The target is the protein component of ribonuclease P from Alicyclobacillaceae, part of the enzyme that trims precursor tRNAs. Its site combines loops near both termini with strand residues, the end of a helix and their adjoining loops. The binder is an antibody Fv, numbered sequentially along each chain. All structures and binding effects described here are computed, and none is an experimental measurement.

Target sequence: MQSQHRLKDSRDFRRVFRKGKSFASGRLVLYYCDNRVARVRVGFSISRKVGKAVVRNRLKRLLRAIFQRWLDELGDQPLDIVVVCRANAADADFHDLEREVERLLKKAKLLPQEAGDERP

Starting antibody: VH: QVQLVQSGAEVKKPGASVKVSCKASGYDIFFGSVNWMRQAPGQGLEWMGWIYPIRGKITYADKFQGRVTFTLDTSISTAYMELSRLRSDDTAVYYCARLNIRIRRKDNTNIWGQGTLVTVSS VL: DVVMTQSPLSLPVTLGQPASISCRSSQSLQLSEDDSALHWYLQKPGQSPQLLIYEASNRASGVPDRFSGSGSGTDFTLKISRVEAEDVGVYYCMQRLTIYSTFGQGTKLEIK

Computed backbone of the complex, before any changes:
């Protein structure tokens, strides 16, 4: 995932948590908030309660790969997204996380929808 | 086939308003950005602002703040730009465009309407 | 606002010869080590603008390889290796660093 699409600054994470909307799934919580740059940025928050560094780095790699798929669909939205892993994410595989990310993005209405799909 | 089709040319007097329409076909305008630009005769492109419908966000360029209004009728996949208190230097071709750039795809999602000539004369 | 300055504003070129257009921004357009929020458009006579180069150096779909973009930070260049008759028109650089976009003044390319 390209650096321009990574949320890195702790101030931006705090702003998204404070001002953002959120949706939860079984293993993940997705927060999102408008930004002032002409692109989507994605950050991951994985506390030590989820697991040791090996587990946290694995989850981060999986989530980056999943969001790389969605960058084209998210487009140039001026939007910051933070994904928080819940403790039960520690044993999730790629397909578990992929399904939950897609569900959360749809619930937040951040993805293009096909004809006949319900709008917000 | 994705396209943006704009309303026809208009002639206006100073002090009037104009409303240009931009209809999306081949996709739902709710899920894409709509940028507005203008080009005075013999002059360069000027960005007027944009609307991002799904987020309900509107940004106007400072020069047009207070005179321009972007609206949508998503039921007919149509965006509108209204410019008020027209002056002779508002004479231009007005464009709508989707300026999304897909990083991983080769297809160009950067799509411009055909333009709408607005002439302001006394 | 980010000010975009193009040079030259008028560019007469002999068919088959190279052409080069400069674009300078009032502030850095750097998004990453490899990417800049700088795009190039061509407006052919009587047509709407079309995207040529995105993020400084990437050719848009269907754009011939005689077009190339380079640069980073505040200084960018569009090059045409051998100008053809169909390349006539006005070339614009545009920045999308923030939610406010700006165009350069345009460079009119003409055949001598």
């Amino acid at each position: 995932m390209q650096s321009q699409h990574r949320l890195k600054d702790s101030r931006d994470f705090r702003r998204v948590f404070r001002k953002g909307k959120s949706f939860a799934s079984g293993r993940l919580v997705l927060y999102y908030c408008d930004n002032r740059v002409a692109r989507v940025r994605v950050g991951f928050s994985i506390s030590r309660k989820v697991g040791k560094a090996v587990v946290r780095n694995r989850l981060k790699r999986l989530l980056r790969a999943i969001f790389q798929r969605w960058l084209d669909e998210l487009g140039d939205q001026p939007l910051d997204i933070v994904v928080v892993c819940r403790a039960n994410a520690a044993d999730a595989d790629f397909h578990d996380l992929e399904r939950e990310v897609e569900r959360l993005l749809k619930k937040a209405k951040l993805l293009p929808q096909e004809a006949g799909d319900e709008r917000p | 086939q994705v396209q943006l089709v704009q309303s026809g040319a208009e002639v206006k007097k100073p002090g009037a308003s104009v409303k240009v329409s931009c209809k999306a076909s081949g996709y739902d305008i709710f899920f894409g950005s709509v940028n507005w630009m203008r080009q005075a005769p013999g002059q360069g492109l000027e960005w007027m602002g944009w609307i991002y419908p799904i987020r309900g966000k509107i940004t106007y360029a400072d020069k047009f703040q207070g005179r321009v209004t972007f609206t949508l009728d998503t039921s007919i996949s149509t965006a509108y730009m209204e410019l008020s208190r027209l002056r002779s230097d508002d004479t231009a071709v007005y464009y709508c465009a989707r300026l999304n750039i897909r990083i991983r795809r080769k297809d160009n999602t950067n799509i411009w309407g055909q333009g709408t000539l607005v002439t302001v004369s006394s | 606002d980010v000010v975009m300055t193009q040079s030259p504003l008028s560019l007469p070129v002999t068919l088959g010869q190279p052409a080069s257009i400069s674009c300078r921004s009032s502030q850095s357009l750097q998004l990453s080590e490899d990417d800049s929020a700088l795009h190039w458009y061509l407006q052919k006579p009587g047509q709407s603008p079309q995207l040529l180069i995105y993020e400084a150096s990437n050719r848009a779909s269907g754009v011939p390889d005689r077009f190339s973009g380079s640069g980073s930070g505040t200084d960018f260049t569009l090059k045409i290796s051998r100008v053809e008759a169909e390349d006539v028109g006005v070339y614009y650089c545009m920045q999308r660093l923030t939610i406010y976009s700006t165009f350069g003044q345009g460079t009119k390319l003409e055949i001598k």

Each mutant is compared with the baseline, the best design so far, which is initially the starting antibody.

Light-chain Thr98Gln, in CDR-L3, gives a large predicted loss and is dropped. The threonine only grazes target Arg36, Val37 and Ala38, yet with glutamine the complex cannot be modelled reliably. A longer side chain may not fit beside this target loop, although such light contacts do not explain the size of the loss.

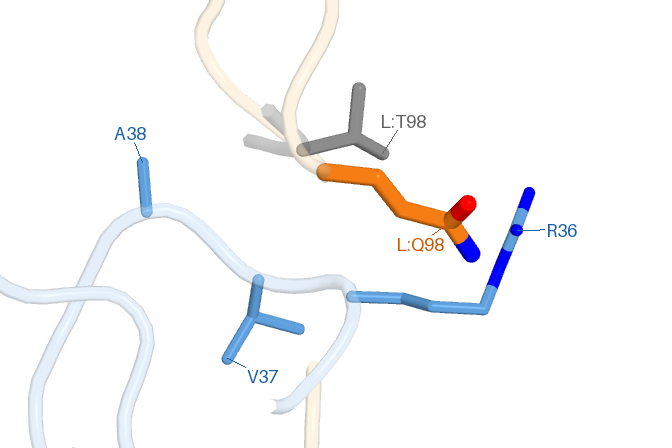
Light-chain Thr98Gln, with the old side chain gray, the new one orange and target Arg36, Val37 and Ala38 blue. The close-ups each come from a single predicted structure, whose polar contacts are dashed; the text counts only contacts that most of the models share.

Light-chain Ser32Gln, in CDR-L1, is predicted to be tolerated, with no real change in rank. Glutamine rests against target Ser3 and Gln4, which serine hardly reaches, while heavy-chain Arg102 loses its contact with target Asp72. These changes may offset each other, and the baseline keeps serine.

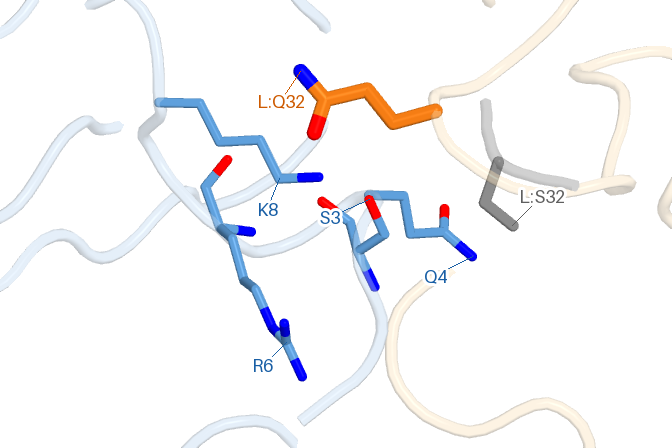
Light-chain Ser32Gln beside target Ser3, Gln4, Arg6 and Lys8.

Heavy-chain Arg105Lys, in CDR-H3, ranks level with the baseline. Lysine preserves the salt bridge to target Glu73 and replaces packing against target Asp72 with a backbone hydrogen bond. Either positive side chain seems to suit this acidic stretch of helix, and arginine stays.

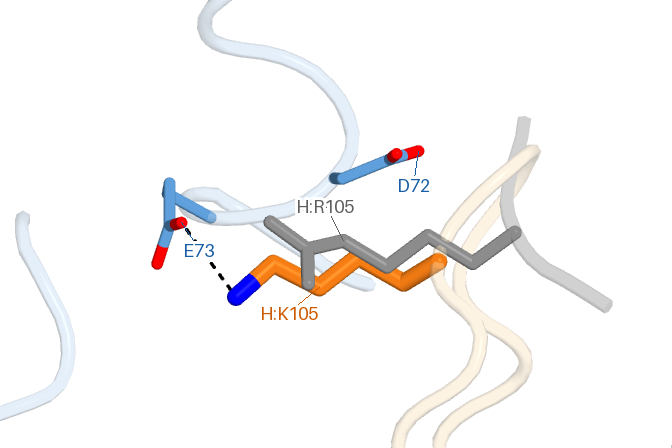
Heavy-chain Arg105Lys with target Asp72 and Glu73.

Heavy-chain Phe30Tyr, in CDR-H1, gives a predicted gain and becomes the baseline. Phenylalanine lies against target Arg119 and Pro120, whereas tyrosine keeps only the Arg119 contact. A ring bearing a hydroxyl may be better suited to the target's polar C-terminal tail, but no new contact accounts for the gain.

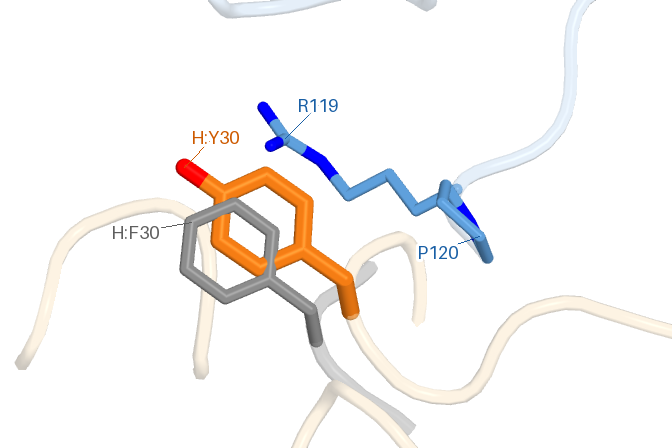
Heavy-chain Phe30Tyr with target Arg119 and Pro120.

Light-chain Ile99Gln, in CDR-L3, is predicted to be severely damaging. Isoleucine packs against target Arg36 and Pro78, while the glutamine mutant has no dependable placement on the target. A branched hydrocarbon probably matches the proline ring and the aliphatic part of the arginine better than a polar amide does. Isoleucine is retained.

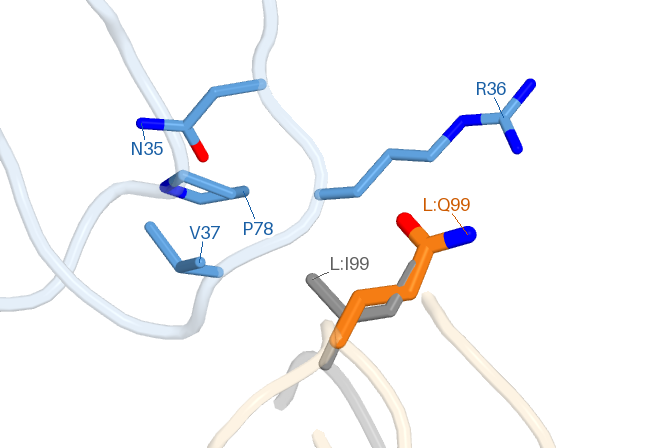
Light-chain Ile99Gln among target Asn35, Arg36, Val37 and Pro78.

With light-chain Leu31Trp, in CDR-L1, predicted binding is weaker, and the swap is set aside. Tryptophan keeps leucine's contacts with target Gln4 and Arg39 and also reaches Val37. However, light-chain Arg96 and Leu97 both lose their backbone hydrogen bonds to target Arg39. The bulky ring may gain its extra packing by displacing this target loop from CDR-L3.

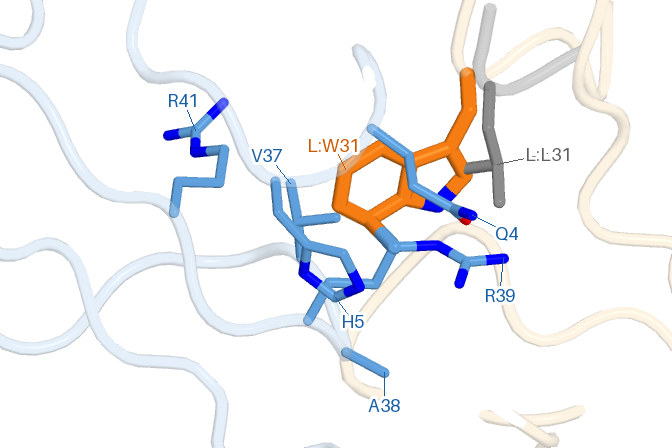
Light-chain Leu31Trp with target Gln4, Val37, Arg39 and nearby residues.

Light-chain Leu31Asp also ranks lower, so leucine remains. Aspartate stays against target Arg39 and forms a salt bridge with it, but the packing on target Gln4 disappears, as do the same CDR-L3 backbone hydrogen bonds. That two such different side chains share this loss suggests that leucine helps hold target Arg39 in position, which a complementary charge does not achieve.

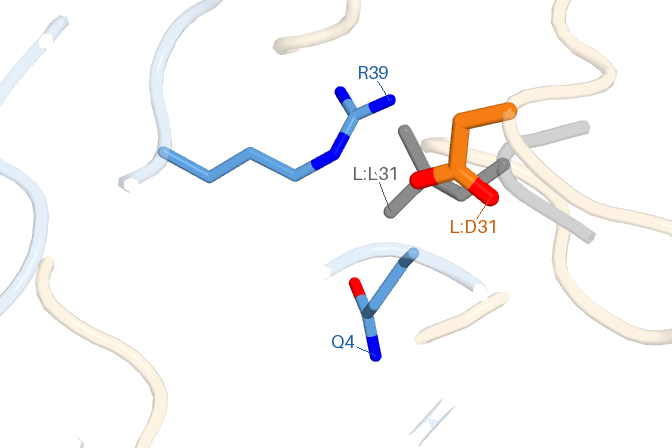
Light-chain Leu31Asp with target Gln4 and Arg39.

Heavy-chain Arg55Leu, in CDR-H2, is predicted to be advantageous and joins Tyr30 in the baseline. Arginine packs against target Tyr32 and Leu79 and pairs with Asp34, but it also sits near the positive charge of target Lys21. Leucine gives up the salt bridge, removes that likely repulsion and lies against target Tyr32, Asp34, Pro78 and Leu79.

The neighbouring aromatic residues respond too: heavy-chain Phe31, Trp50 and Tyr52 gain contacts with target Leu110, Ala38 and Pro78, respectively, although light-chain Asp35 stops packing against target Gln4. The likely explanation is that a smaller, neutral side chain lets the heavy chain settle onto a largely nonpolar patch.

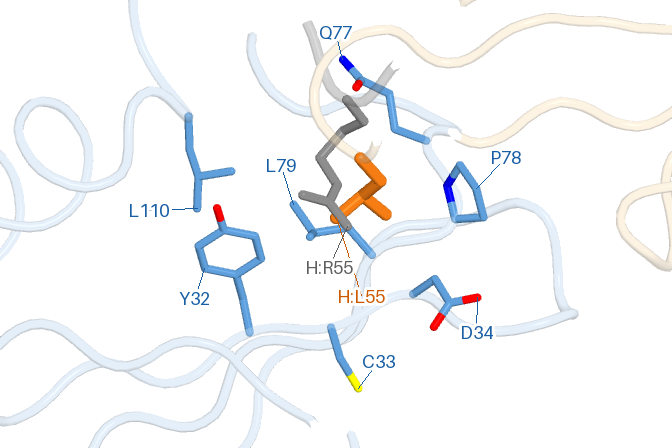
Heavy-chain Arg55Leu with target residues including Tyr32, Asp34, Pro78 and Leu79.

Heavy-chain Arg102Lys, in CDR-H3, leaves predicted binding essentially unchanged. Arginine leans on target Asp72, whereas lysine hydrogen-bonds to target Gln2. The charge is conserved and the change of partner brings no evident advantage, so the swap is not kept.

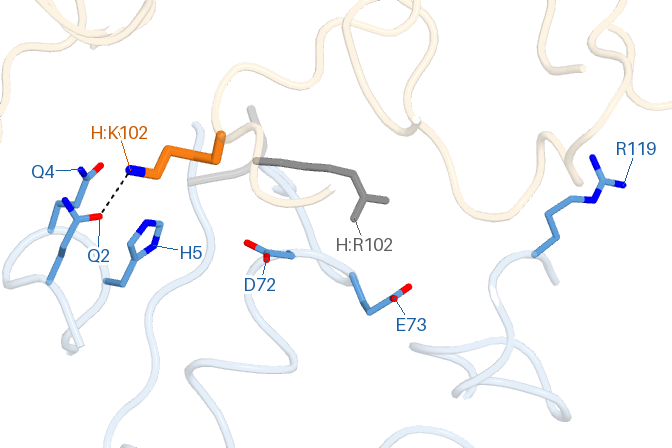
Heavy-chain Arg102Lys with target residues including Gln2, Asp72 and Glu73.

Heavy-chain Arg102Ser likewise ranks alongside the baseline. Serine loses the contact with target Asp72 and finds no lasting replacement, and heavy-chain Trp50 no longer packs against target Ala38. Arginine stays, but the two mutants together imply that neither length nor positive charge matters much here.

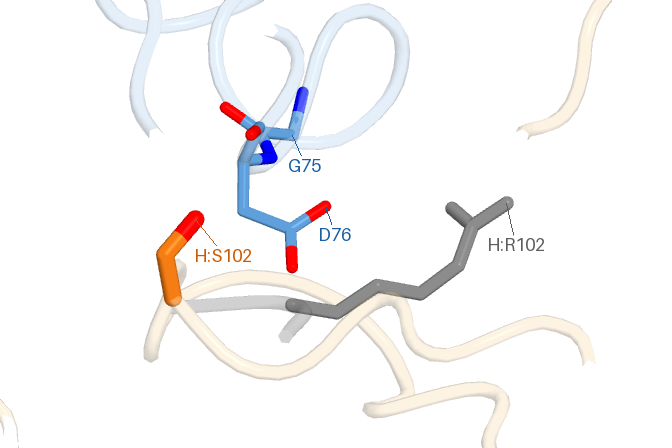
Heavy-chain Arg102Ser near target Gly75 and Asp76, with the old binder superimposed on the new pose.

Heavy-chain Ile54Pro, in CDR-H2, ranks higher and is carried into the baseline. Isoleucine packs against target Leu110, while proline only brushes Lys109 and Leu110. Elsewhere, heavy-chain Phe31 gains a contact with target Lys109, and light-chain Arg96 loses its salt bridge to target Asp76. The contacts alone do not explain the predicted gain. Because proline restricts the backbone, it may steady a loop shape that suits the site.

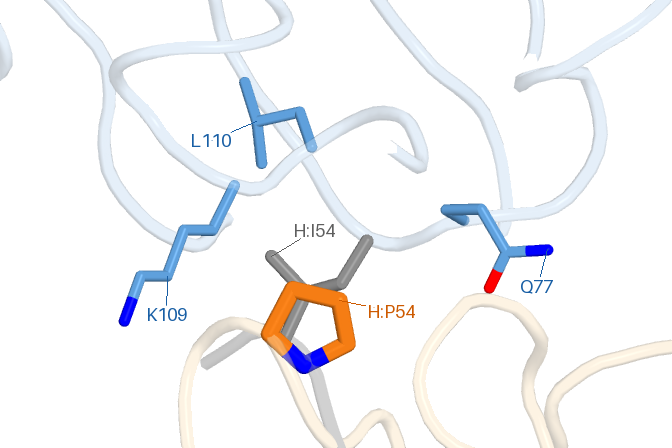
Heavy-chain Ile54Pro with target Gln77, Lys109 and Leu110.

Light-chain Ser32Glu, in CDR-L1, is predicted to be neutral and is not adopted. Where serine scarcely meets target Ser3, glutamate packs against it, hydrogen-bonds to it and forms a salt bridge with target Lys8. Light-chain Glu33 also reaches target Ser3, heavy-chain Asn100 hydrogen-bonds to target Gln77, and heavy-chain Arg104 pairs with target Asp72. Polar groups must shed water to meet, which may be why neither glutamate nor glutamine turns extra contacts at this position into a higher rank.

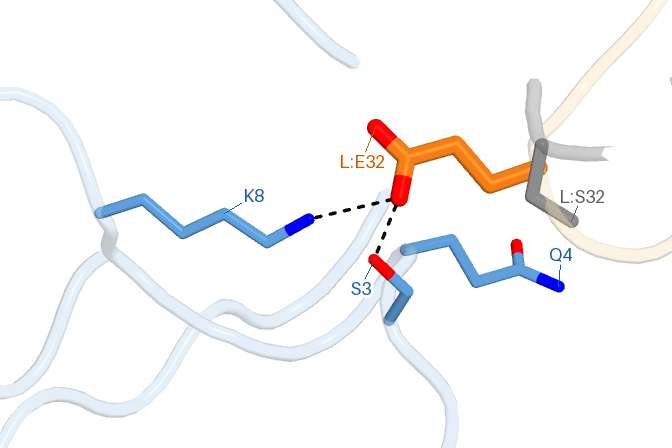
Light-chain Ser32Glu with target Ser3, Gln4 and Lys8.

Heavy-chain Phe31Tyr, in CDR-H1, brings neither a clear predicted gain nor a loss. Both rings lie along target Lys109, Leu110, Leu111 and Pro112. The aromatic surface appears to do the work, with little contribution from the hydroxyl, and the baseline keeps phenylalanine.

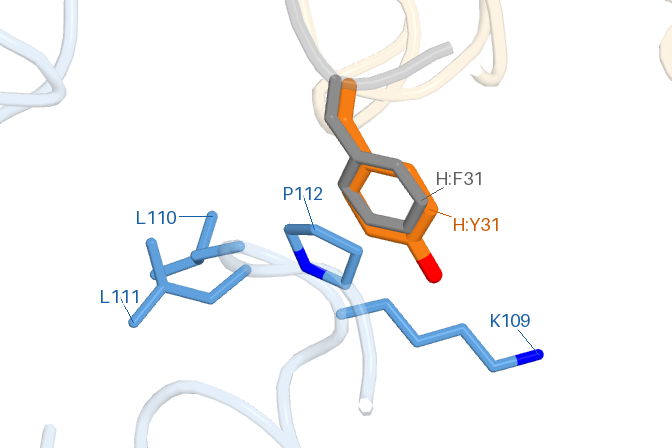
Heavy-chain Phe31Tyr with target Lys109, Leu110, Leu111 and Pro112.

With heavy-chain Tyr52Arg, in CDR-H2, predicted binding is much weaker. Tyrosine covers target Gln77 and Pro78, while arginine holds only Pro78. Light-chain Asp35 regains its packing on target Gln4, and light-chain Arg96 its salt bridge to target Asp76, but these do not compensate. A flexible, charged side chain is probably a poor substitute for a flat ring on this loop, and tyrosine stays.

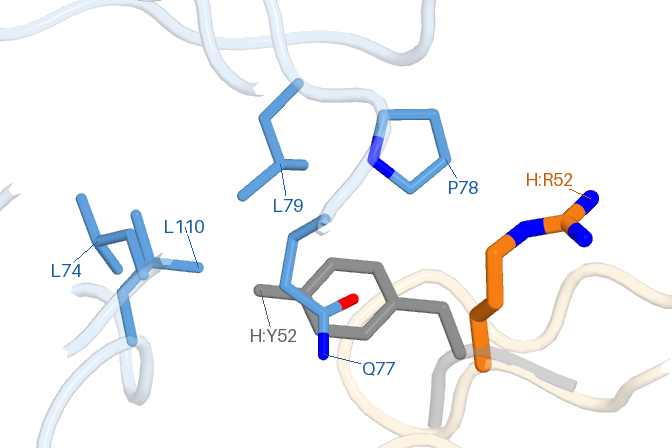
Heavy-chain Tyr52Arg with target Leu74, Gln77, Pro78, Leu79 and Leu110.

The best design combines heavy-chain Phe30Tyr, Ile54Pro and Arg55Leu with the unchanged light chain. It ranks far higher than the starting antibody, and its interface is predicted with confidence.

Final antibody: VH: QVQLVQSGAEVKKPGASVKVSCKASGYDIYFGSVNWMRQAPGQGLEWMGWIYPPLGKITYADKFQGRVTFTLDTSISTAYMELSRLRSDDTAVYYCARLNIRIRRKDNTNIWGQGTLVTVSS VL: DVVMTQSPLSLPVTLGQPASISCRSSQSLQLSEDDSALHWYLQKPGQSPQLLIYEASNRASGVPDRFSGSGSGTDFTLKISRVEAEDVGVYYCMQRLTIYSTFGQGTKLEIK

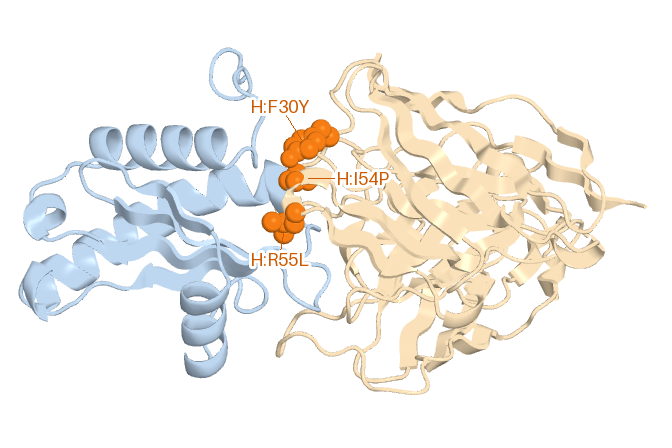
The final complex, with the target pale blue, the binder pale orange and the side chains that differ from the start as orange spheres.

For this target, the predictions favor an aromatic and nonpolar heavy-chain surface. Trp50 and Tyr52 meet target Pro78, Leu55 covers target Tyr32 and Leu79, and phenylalanine or tyrosine at position 31 follows target Lys109 to Pro112. Proline is preferred to isoleucine at heavy-chain 54, and tyrosine to phenylalanine at heavy-chain 30, which in the final model rests on target Lys109. Arginine is best avoided at heavy-chain 52 and 55, while heavy-chain Lys57 still supplies a salt bridge to target Asp34.

On the light chain, the predictions favor moderately sized aliphatic side chains, Leu31 and Ile99, against the target loop from Arg36 to Arg39, with a compact Thr98 and the CDR-L3 backbone hydrogen bonds intact. They disfavor tryptophan or aspartate at light-chain 31 and glutamine at 98 or 99. Light-chain 32 and heavy-chain 102 accept varied polar side chains, and heavy-chain 105 accepts arginine or lysine, but new polar contacts at these positions offer little predicted benefit.